# Antibody variants against a Thermomonas PqqD family protein

The target, a PqqD family protein from Thermomonas sp.: MEHRRLRRSPDALATQVDGDIMMLVLSTGMYHSLSGVAARIWEVLETPSTLDEISARIAEEYGVSLEQCRMDTQAFLADLSRAGLVDDFA

The starting antibody Fv: VH: QVQLVQSGAEVKKPGASVKVSCKASGYFFLMYDTHWVRQAPGQGLEWMGRIRTDSGNTKYAPRLQDRVTMTRDTSTSTVYMELSSLRSEDTAVYYCASGLLLSLYWGQGTTVTVSS VL: DVVMTQSPLSLPVTLGQPASISCKSSQSLLDSQGANLLNWFQQRPGQSPRRLIYQISKRDPGVPDRFSGSGSGTDFTLKISRVEAEDVGVYYCLQLSRSSLLFGQGTRLEIK

Computed backbone of the complex, before any changes:
Amino acid sequence: MEHRRLRRSPDALATQVDGDIMMLVLSTGMYHSLSGVAARIWEVLETPSTLDEISARIAEEYGVSLEQCRMDTQAFLADLSRAGLVDDFA
Amino acid sequence: QVQLVQSGAEVKKPGASVKVSCKASGYFFLMYDTHWVRQAPGQGLEWMGRIRTDSGNTKYAPRLQDRVTMTRDTSTSTVYMELSSLRSEDTAVYYCASGLLLSLYWGQGTTVTVSS
Amino acid sequence: DVVMTQSPLSLPVTLGQPASISCKSSQSLLDSQGANLLNWFQQRPGQSPRRLIYQISKRDPGVPDRFSGSGSGTDFTLKISRVEAEDVGVYYCLQLSRSSLLFGQGTRLEIK
């Protein structure tokens, strides 16, 4: 996963509502929402990004250790993939 | 590993207050909303409220809003729930739960007993 | 305010027989910000709740395939194809919404 480049799925529509991000997976009709640091990671994924790139930006922006941030970001990206919200950038 | 570790059991008298802590480890504390849920003996789960750990914003269940306060300390990755004016019906196991997207993690529970 | 209602509240089942638990929401979850967040949890005696099903129908890792979830809109169902002794406990439907956790009242599954 560390050198895989991930992107927002084209099957996902997203919009901001009251500082949260609301998302709809078009093929399944499933809704999701993100807030806080999770919403910030979604914003970073406007540009296809690797785990290391995302983790470095988040760790710097929030003043947290890179290794903890990388572990947590990896777990979150796995959830996004299982939800159909991100996939590999070709 | 993701862990939510709660403070120990408490015995209180009616009219007192209790403050239960929930310390998060193994994940980025600011990514999750933290909820408090209680369960009286032999009863179902009752949602008490939640706190957004990044902002500190709270929402409480209407039945409890006059008596419950939730706070967080980002430097220790800890959330607190305080319930005041305790009554015997507040005897329960109190759980913290942290949720993000498809994940929901639970603390081990804190038994609070209110007796005279 | 969305209310989650489970039925039945008590479910005695013979070992090896199927079980079915219904959960209904007072409003469509699509209209209430997150229909896909409907979960089913199992609470064994003396333990914290644990997740079985997320996103209406997806099993959590390690959950036996005898558990299945279905439903849409306001009506959701958890099925156990063949009840085993280890399935004793209380089952909750739970919605993780933007602002709260919403629970059904719980269904107590017992072996008769």
């Amino acid at each position: 996963m560390e050198h895989r480049r991930l992107r927002r799925s084209p099957d996902a529509l997203a919009t901001q509502v009251d500082g949260d991000i609301m998302m709809l997976v078009l093929s399944t009709g499933m809704y999701h929402s993100l807030s806080g640091v999770a919403a910030r990671i979604w914003e970073v994924l406007e540009t296809p990004s690797t785990l290391d790139e995302i983790s470095a930006r988040i760790a710097e922006e929030y003043g947290v250790s890179l290794e903890q941030c990388r572990m947590d970001t990896q777990a979150f990206l796995a959830d996004l993939s299982r939800a159909g919200l991100v996939d590999d950038f070709a | 590993q993701v862990q939510l570790v709660q403070s120990g059991a408490e015995v209180k008298k009616p009219g007192a207050s209790v403050k239960v802590s929930c310390k998060a480890s193994g994940y980025f504390f600011l990514m999750y909303d933290t909820h408090w849920v209680r369960q009286a003996p032999g009863q179902g789960l009752e949602w008490m409220g939640r706190i957004r750990t990044d902002s500190g914003n709270t929402k409480y269940a209407p039945r409890l809003q006059d008596r419950v306060t939730m706070t967080r300390d980002t430097s220790t990755s800890t959330v607190y729930m305080e319930l005041s004016s305790l009554r015997s019906e507040d005897t329960a196991v109190y759980y913290c739960a942290s949720g993000l997207l498809l994940s929901l993690y639970w603390g081990q529970g804190t038994t609070v007993t209110v007796s005279s | 305010d969305v209310v989650m209602t489970q039925s039945p509240l008590s479910l005695p089942v013979t070992l090896g027989q199927p079980a079915s638990i219904s959960c209904k929401s007072s409003q469509s979850l699509l209209d209430s910000q997150g229909a896909n967040l409907l979960n089913w949890f199992q609470q064994r005696p003396g333990q914290s709740p644990r997740r079985l099903i997320y996103q209406i129908s997806k099993r959590d890792p390690g959950v036996p395939d005898r558990f299945s979830g279905s439903g849409s809109g306001t009506d959701f169902t958890l099925k156990i194809s063949r009840v085993e002794a280890e399935d004793v406990g209380v089952y909750y439907c739970l919605q993780l919404s933007r602002s709260s956790l919403l629970f059904g009242q719980g269904t107590r599954l017992e072996i008769k």

H: and L: mark the binder's heavy and light chains, each numbered sequentially, and unprefixed residues are the target's. The site combines a largely nonpolar helical surface (Val37, Ala38, Phe76, Leu80, Ala83), bordered by Asp72, Asp79 and Arg82, with strands carrying Asp20, Met30 and Tyr31. All structures and binding effects here are computed, not measured. Each variant modifies the incumbent, the best design so far.

## Variant 1

Problem: How does H:methionine 31 to alanine, with L:asparagine 36 to alanine and L:arginine 98 to glycine, compare with the starting design?

Solution: Far ahead in predicted binding, making it the incumbent. The binder shifts, and H:Ala31 meets Ala38 and Phe76 where methionine met Val37 and Phe76. H:Phe28 gains Ile41, Thr73 and Phe76, suggesting that smaller side chains let its ring settle better. This apparently outweighs losing L:Arg98's salt bridge to Asp20 and most packing at L:36.

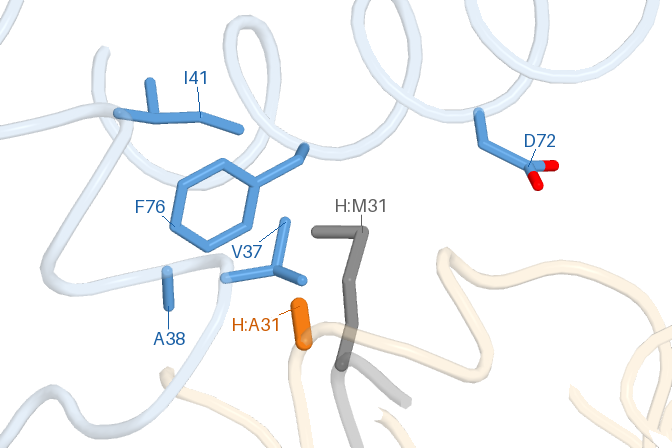
H:methionine 31 to alanine near Val37, Ala38 and Phe76, with the old side chain gray, the new orange and the target blue. These views use one predicted model apiece and draw its polar contacts as dashes; some don't hold up in repeat predictions, and the text doesn't count them.

## Variant 2

Problem: Do H:alanine 31 to serine, H:leucine 102 to proline and L:tyrosine 54 to isoleucine strengthen or weaken the complex?

Solution: They are predicted to weaken it greatly, leaving no reliable pose. Serine brings a hydroxyl to a nonpolar contact, proline may distort the loop facing Arg82 and Ala83, and isoleucine removes a ring from Met30. Any could be responsible.

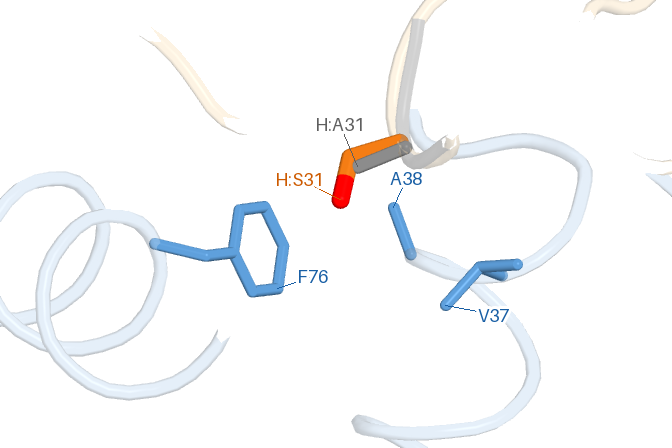
H:alanine 31 to serine near Val37, Ala38 and Phe76.

## Variant 3

Problem: Does the antibody bind better with H:phenylalanine 28 to isoleucine, L:glutamine 33 to proline and L:glycine 34 to glutamate?

Solution: No, much worse by prediction, with no dependable placement. The light-chain positions had little target contact, so suspicion falls on losing H:Phe28's broad ring against Val37, Ile41 and Phe76.

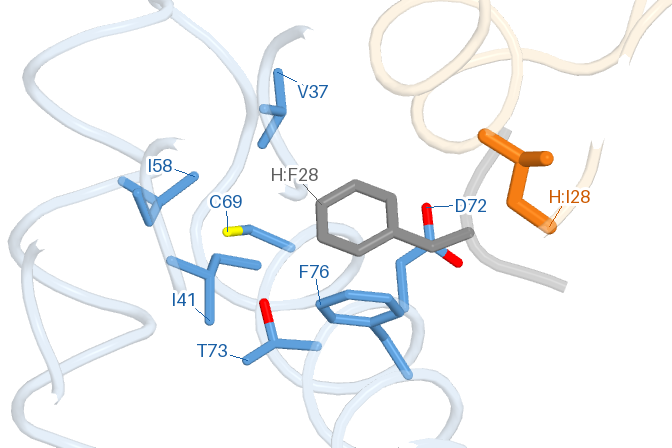
H:phenylalanine 28 to isoleucine near Val37, Ile41 and Phe76.

## Variant 4

Problem: With H:alanine 31 to leucine, H:tyrosine 32 to phenylalanine and H:leucine 102 to glycine, does the binder become less sticky toward the target?

Solution: Yes, far less in the model, which cannot place it confidently. H:Ala31 and H:Tyr32 both touched Phe76, where leucine may crowd. Glycine removes the side chain that met Arg82 and Ala83.

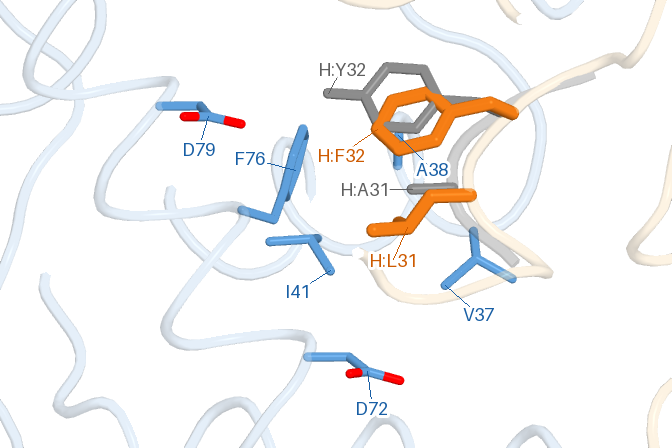
H:alanine 31 to leucine and H:tyrosine 32 to phenylalanine near Ala38 and Phe76.

## Variant 5

Problem: Suppose H:phenylalanine 28 to leucine, H:leucine 102 to proline and L:glycine 34 to tyrosine are present. Is this a poorer binder?

Solution: Yes, a much poorer one is predicted, and its pose is uncertain. Both heavy-chain replacements alter contacts with the helices. Leucine keeps H:28 hydrophobic but may not cover what the flat ring did.

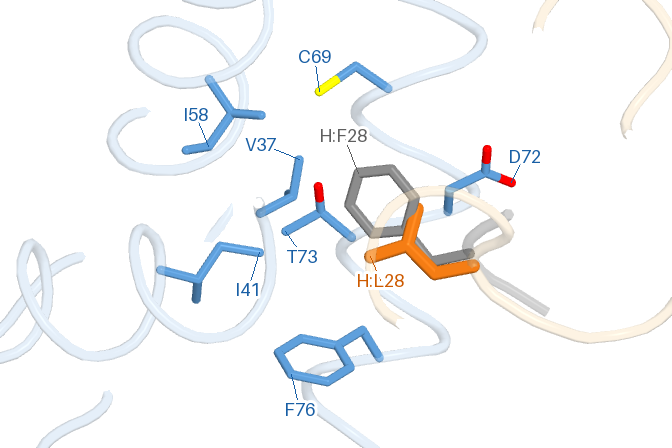
H:phenylalanine 28 to leucine near Ile41, Thr73 and Phe76.

## Variant 6

Problem: How does L:glycine 34 to aspartate, with L:lysine 58 to threonine and L:leucine 96 to isoleucine, stack up against the incumbent?

Solution: Ahead in predicted binding, so all are kept. L:Thr58 touches Met30 as lysine did, while L:Asp34 and L:Ile96 make no lasting contact. L:Ala36 now rests against Tyr31, but these small differences do not clearly explain the gain.

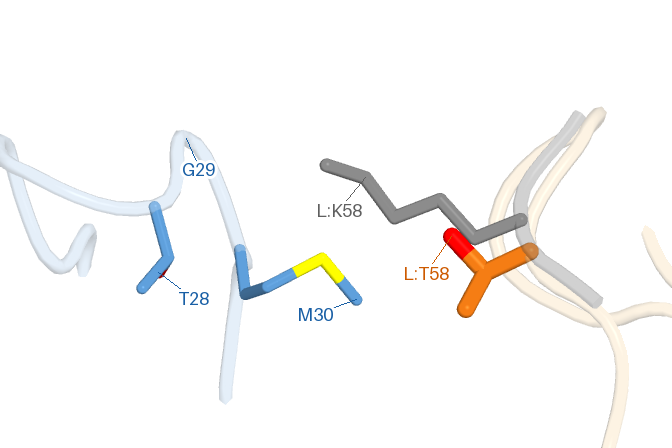
L:lysine 58 to threonine near Thr28, Gly29 and Met30.

## Variant 7

Problem: Do H:aspartate 33 to tyrosine, H:leucine 101 to phenylalanine and H:leucine 102 to glycine strengthen or weaken the complex?

Solution: They weaken the modelled complex. H:Tyr33 hydrogen-bonds to Asp20, and H:Phe101 adds Leu34 to leucine's contacts. However, H:Gly102 leaves Arg82 and Ala83, H:Phe28 loses Ile41 and Thr73, and H:Tyr32 loses Phe76. The lost packing seems to matter more.

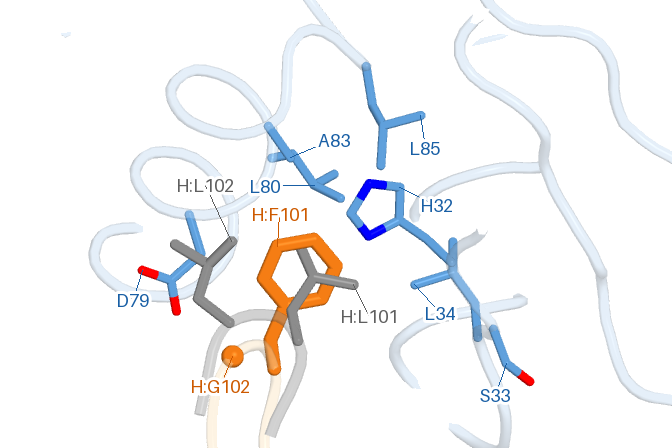
H:leucine 101 to phenylalanine and H:leucine 102 to glycine near Leu34, Leu80 and Ala83.

## Variant 8

Problem: Does the antibody bind better with H:glycine 99 to proline, L:serine 32 to arginine and L:threonine 58 to tyrosine?

Solution: No, predicted binding is about the same, and the incumbent stays. L:Tyr58 keeps Met30 and hydrogen-bonds to Thr28's backbone, while L:Gln33 loses Val17, perhaps an even trade. The other replacements sit away from the target.

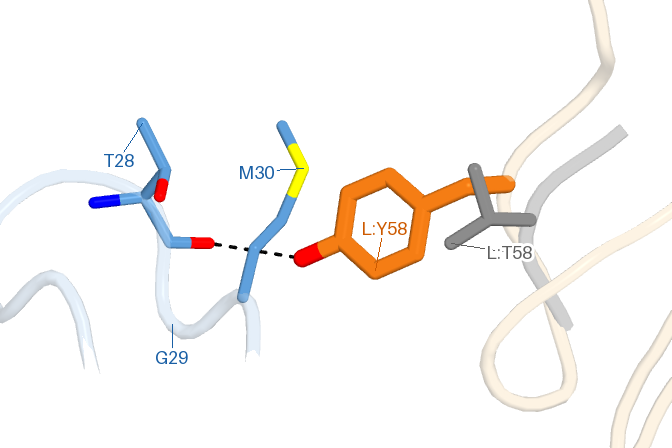
L:threonine 58 to tyrosine near Thr28 and Met30.

## Variant 9

Problem: With H:phenylalanine 28 to asparagine, H:tyrosine 32 to tryptophan and H:leucine 102 to histidine, does the binder become less sticky?

Solution: Yes, much less by prediction. It docks differently, with H:Asn28 and H:Trp32 hydrogen-bonding to backbone around Tyr62, and H:His102 touching Ala75. These contacts appear to be poor substitutes for the nonpolar packing on Val37, Ile41, Phe76 and Ala83.

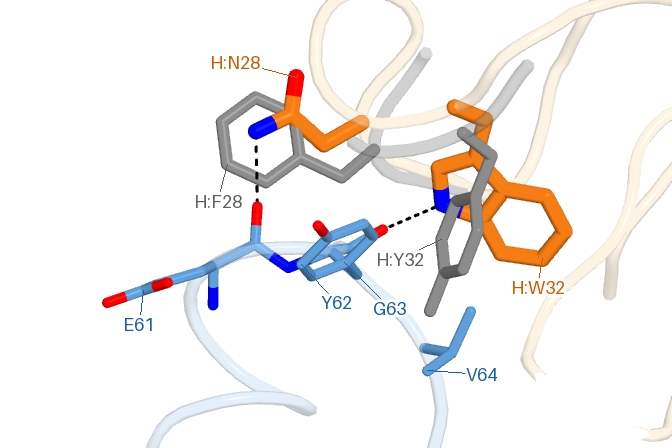
H:phenylalanine 28 to asparagine and H:tyrosine 32 to tryptophan near Glu61, Tyr62 and Val64, with the old binder laid onto the new pose.

## Variant 10

Problem: Suppose H:alanine 31 to glutamate, H:aspartate 33 to asparagine and H:leucine 102 to asparagine are present. Is this a poorer binder?

Solution: Yes, far poorer in the model. H:Glu31 puts a charge against Ala38 and Phe76, probably at the cost of shedding water, and H:Phe28 loses Ile41 and Thr73. H:Asn102 trades Arg82 and Ala83 for a hydrogen bond to His32. H:33 still only grazes Ser35.

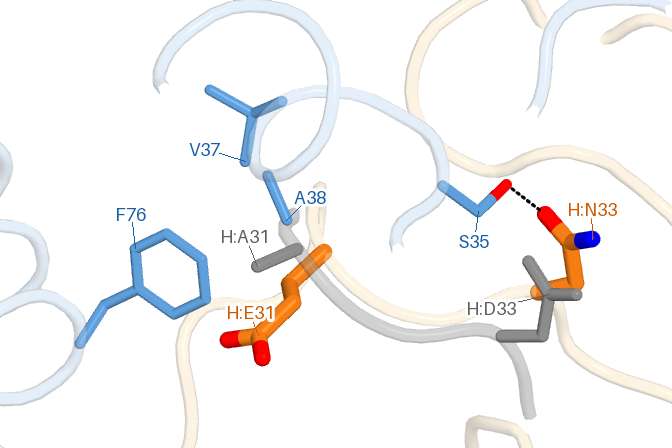
H:alanine 31 to glutamate and H:aspartate 33 to asparagine near Ser35, Ala38 and Phe76.

## Variant 11

Problem: How does H:leucine 104 to phenylalanine, with L:glutamine 33 to phenylalanine and L:isoleucine 96 to leucine, stack up against the incumbent?

Solution: Ahead in predicted binding, and it takes over. Glutamine touched Val17 and Met22, whereas L:Phe33 lies against Met22 and Tyr31, natural partners for an aromatic ring. That plausibly explains the gain, though H:Phe104 and the restored L:Leu96, neither in steady target contact, could help indirectly.

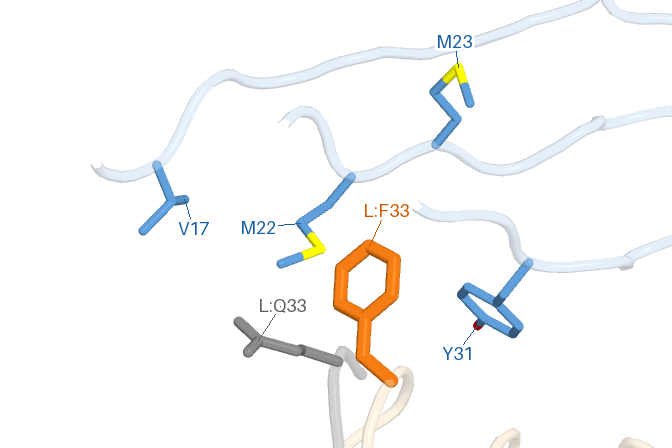
L:glutamine 33 to phenylalanine near Val17, Met22 and Tyr31.

## Variant 12

Problem: Do H:tyrosine 27 to glycine, H:alanine 31 to glutamate and L:tyrosine 54 to methionine strengthen or weaken the complex?

Solution: They are predicted to weaken it. H:Glu31 approaches Asp72, where like charges probably repel, and in the shifted pose H:Phe28 loses Val37 and Ile41. H:27 remains marginal, and L:Met54 keeps Met30.

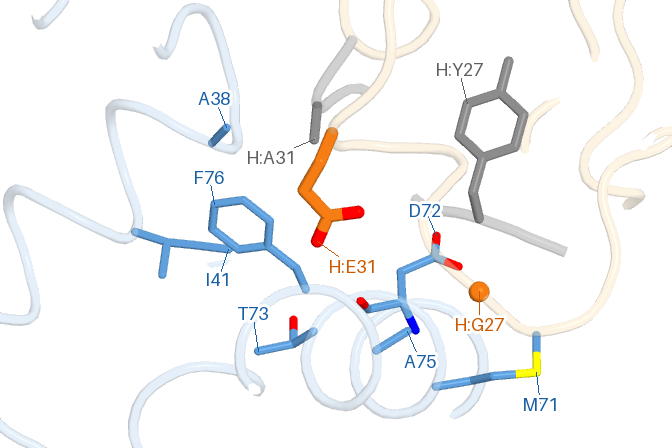
H:alanine 31 to glutamate and H:tyrosine 27 to glycine near Ile41, Asp72 and Phe76.

## Variant 13

Problem: Does the antibody bind better with H:alanine 31 to isoleucine, H:leucine 102 to tyrosine and L:glutamine 55 to glycine?

Solution: No, computed binding is much worse. L:Gly55 gives up glutamine's packing on Met30 and Tyr31 and its hydrogen bond to Tyr31's backbone. H:Tyr102 keeps Arg82 and Ala83 but not Asp79. The pose shifts, with H:Ile31 reaching Val37 and Phe76, perhaps crowding H:Phe28 off Ile41 and Thr73.

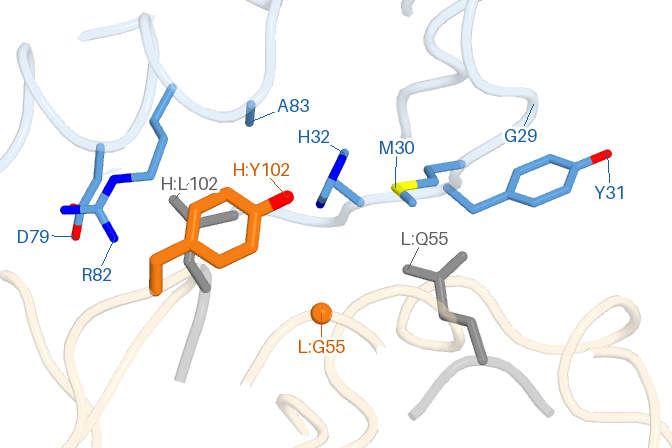
H:leucine 102 to tyrosine and L:glutamine 55 to glycine near Met30, Tyr31, Arg82 and Ala83.

## Variant 14

Problem: With H:phenylalanine 28 to serine, H:leucine 30 to tyrosine and L:phenylalanine 33 to leucine, does the binder become less sticky?

Solution: Yes, far less by prediction, and no trustworthy pose emerges. Serine is probably too small and polar to replace H:Phe28. H:Leu30's contact with Val37 and L:Phe33's with Met22 and Tyr31 are also at stake.

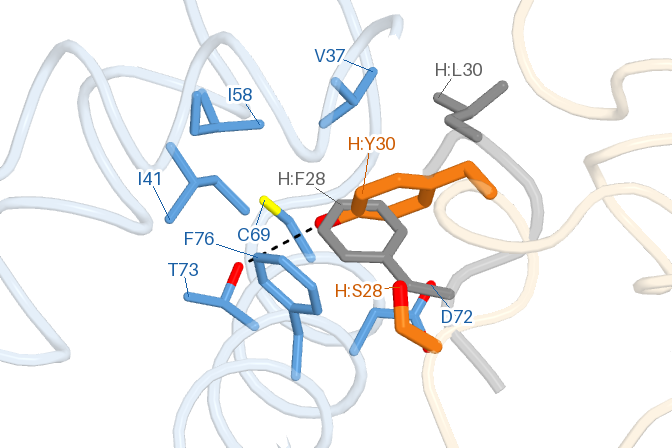
H:phenylalanine 28 to serine and H:leucine 30 to tyrosine near Val37 and Ile41.

## Variant 15

Problem: Suppose H:arginine 52 to tyrosine, L:phenylalanine 33 to aspartate and L:threonine 58 to tyrosine are present. Is this a poorer binder?

Solution: Yes, a poorer one is predicted. H:Tyr52 forfeits the salt bridge to Asp20, and L:Asp33 loses Tyr31 while putting a charge beside Met22. L:Tyr58 again bonds to Thr28's backbone, apparently without compensating.

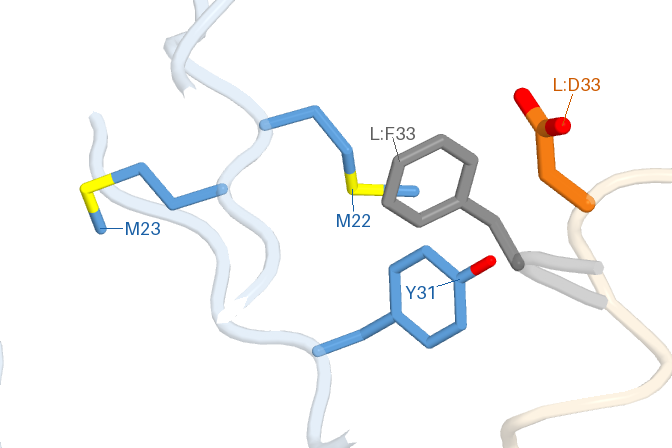
L:phenylalanine 33 to aspartate near Met22 and Tyr31.

## Variant 16

Problem: How does H:phenylalanine 28 to lysine, with L:phenylalanine 33 to methionine and L:alanine 36 to lysine, stack up against the incumbent?

Solution: Far behind in predicted binding, with no credible pose. Lysine would bring a charge to Val37 and Ile41, and both light-chain replacements disturb residues resting on Tyr31. Their effects cannot be separated.

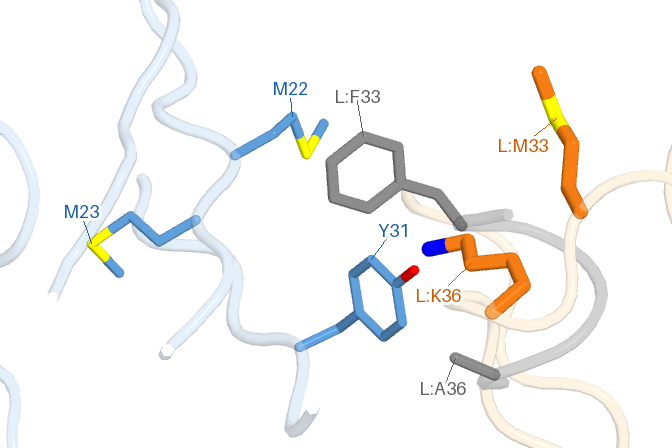
L:phenylalanine 33 to methionine and L:alanine 36 to lysine near Met22 and Tyr31, with the variant laid onto the earlier design's pose.

## Variant 17

Problem: Do H:tyrosine 27 to phenylalanine, H:leucine 30 to arginine and H:aspartate 33 to glutamate strengthen or weaken the complex?

Solution: They greatly weaken the modelled complex. H:Phe27 gains packing around Val37, Ile58 and Val64, but H:Arg30 only brushes Val37, and H:Glu33 makes no stable contact. H:Ala31, H:Tyr32 and H:Asp54 lose their holds on Ala38, Phe76 and Val37's backbone, suggesting a disturbed loop fit.

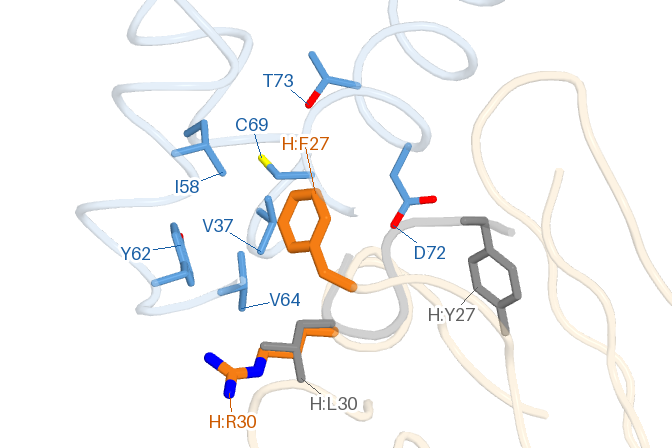
H:tyrosine 27 to phenylalanine and H:leucine 30 to arginine near Val37, Ile58 and Tyr62, with the old binder laid onto the new pose.

## Variant 18

Problem: Does the antibody bind better with H:tyrosine 32 to leucine, H:arginine 52 to leucine and H:aspartate 54 to serine?

Solution: No, much worse by prediction. H:Leu32 misses Phe76, H:Leu52 cannot pair with Asp20's charge, and H:Ser54 drops the hydrogen bond to Val37's backbone. The losses likely add up.

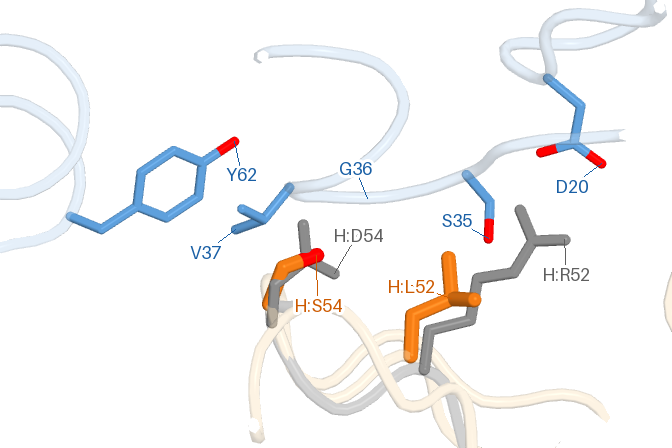
H:aspartate 54 to serine and H:arginine 52 to leucine near Asp20, Val37 and Tyr62.

## What this target wants

The best design is variant 11, which builds on variants 1 and 6: VH: QVQLVQSGAEVKKPGASVKVSCKASGYFFLAYDTHWVRQAPGQGLEWMGRIRTDSGNTKYAPRLQDRVTMTRDTSTSTVYMELSSLRSEDTAVYYCASGLLLSFYWGQGTTVTVSS VL: DVVMTQSPLSLPVTLGQPASISCKSSQSLLDSFDAALLNWFQQRPGQSPRRLIYQISTRDPGVPDRFSGSGSGTDFTLKISRVEAEDVGVYYCLQLSGSSLLFGQGTRLEIK

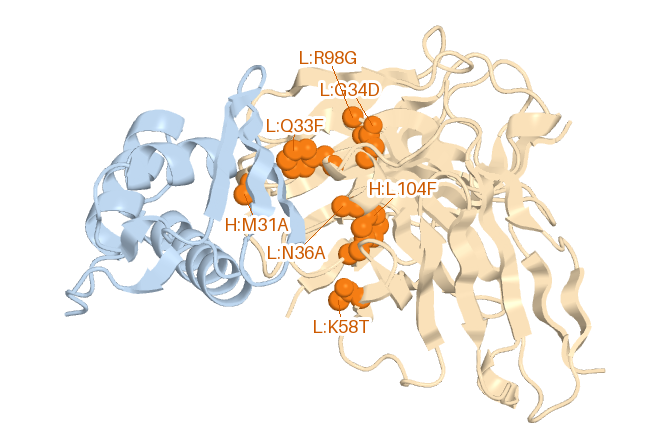
The final complex, with the target pale blue, the binder pale orange and side chains differing from the start as orange spheres.

Its interface is confidently modelled, and its predicted binding is far better than the start's. Replacements always came in groups, so single-position preferences are inferences.

On the helices, the predictions favor phenylalanine at H:28 against Val37 and Ile41, leucine at H:30, a small nonpolar alanine at H:31, and tyrosine at H:32 against Phe76. They also favor leucines at H:101 and H:102, around Asp79 and Ala83. Every variant replacing H:Phe28, H:Ala31 or H:Leu102 fares worse.

On the strands, they favor an aromatic L:33 against Met22 and Tyr31, a small L:36, and L:Tyr54 and L:Gln55 at Met30, while L:58 seems more tolerant. The polar contacts to preserve are H:Arg52 with Asp20, H:Asp54 with Val37's backbone and L:Gln55 with Tyr31's backbone.

The predictions discourage bulk or charge at H:31, acidic side chains near Asp72, and trading nonpolar packing for new hydrogen bonds.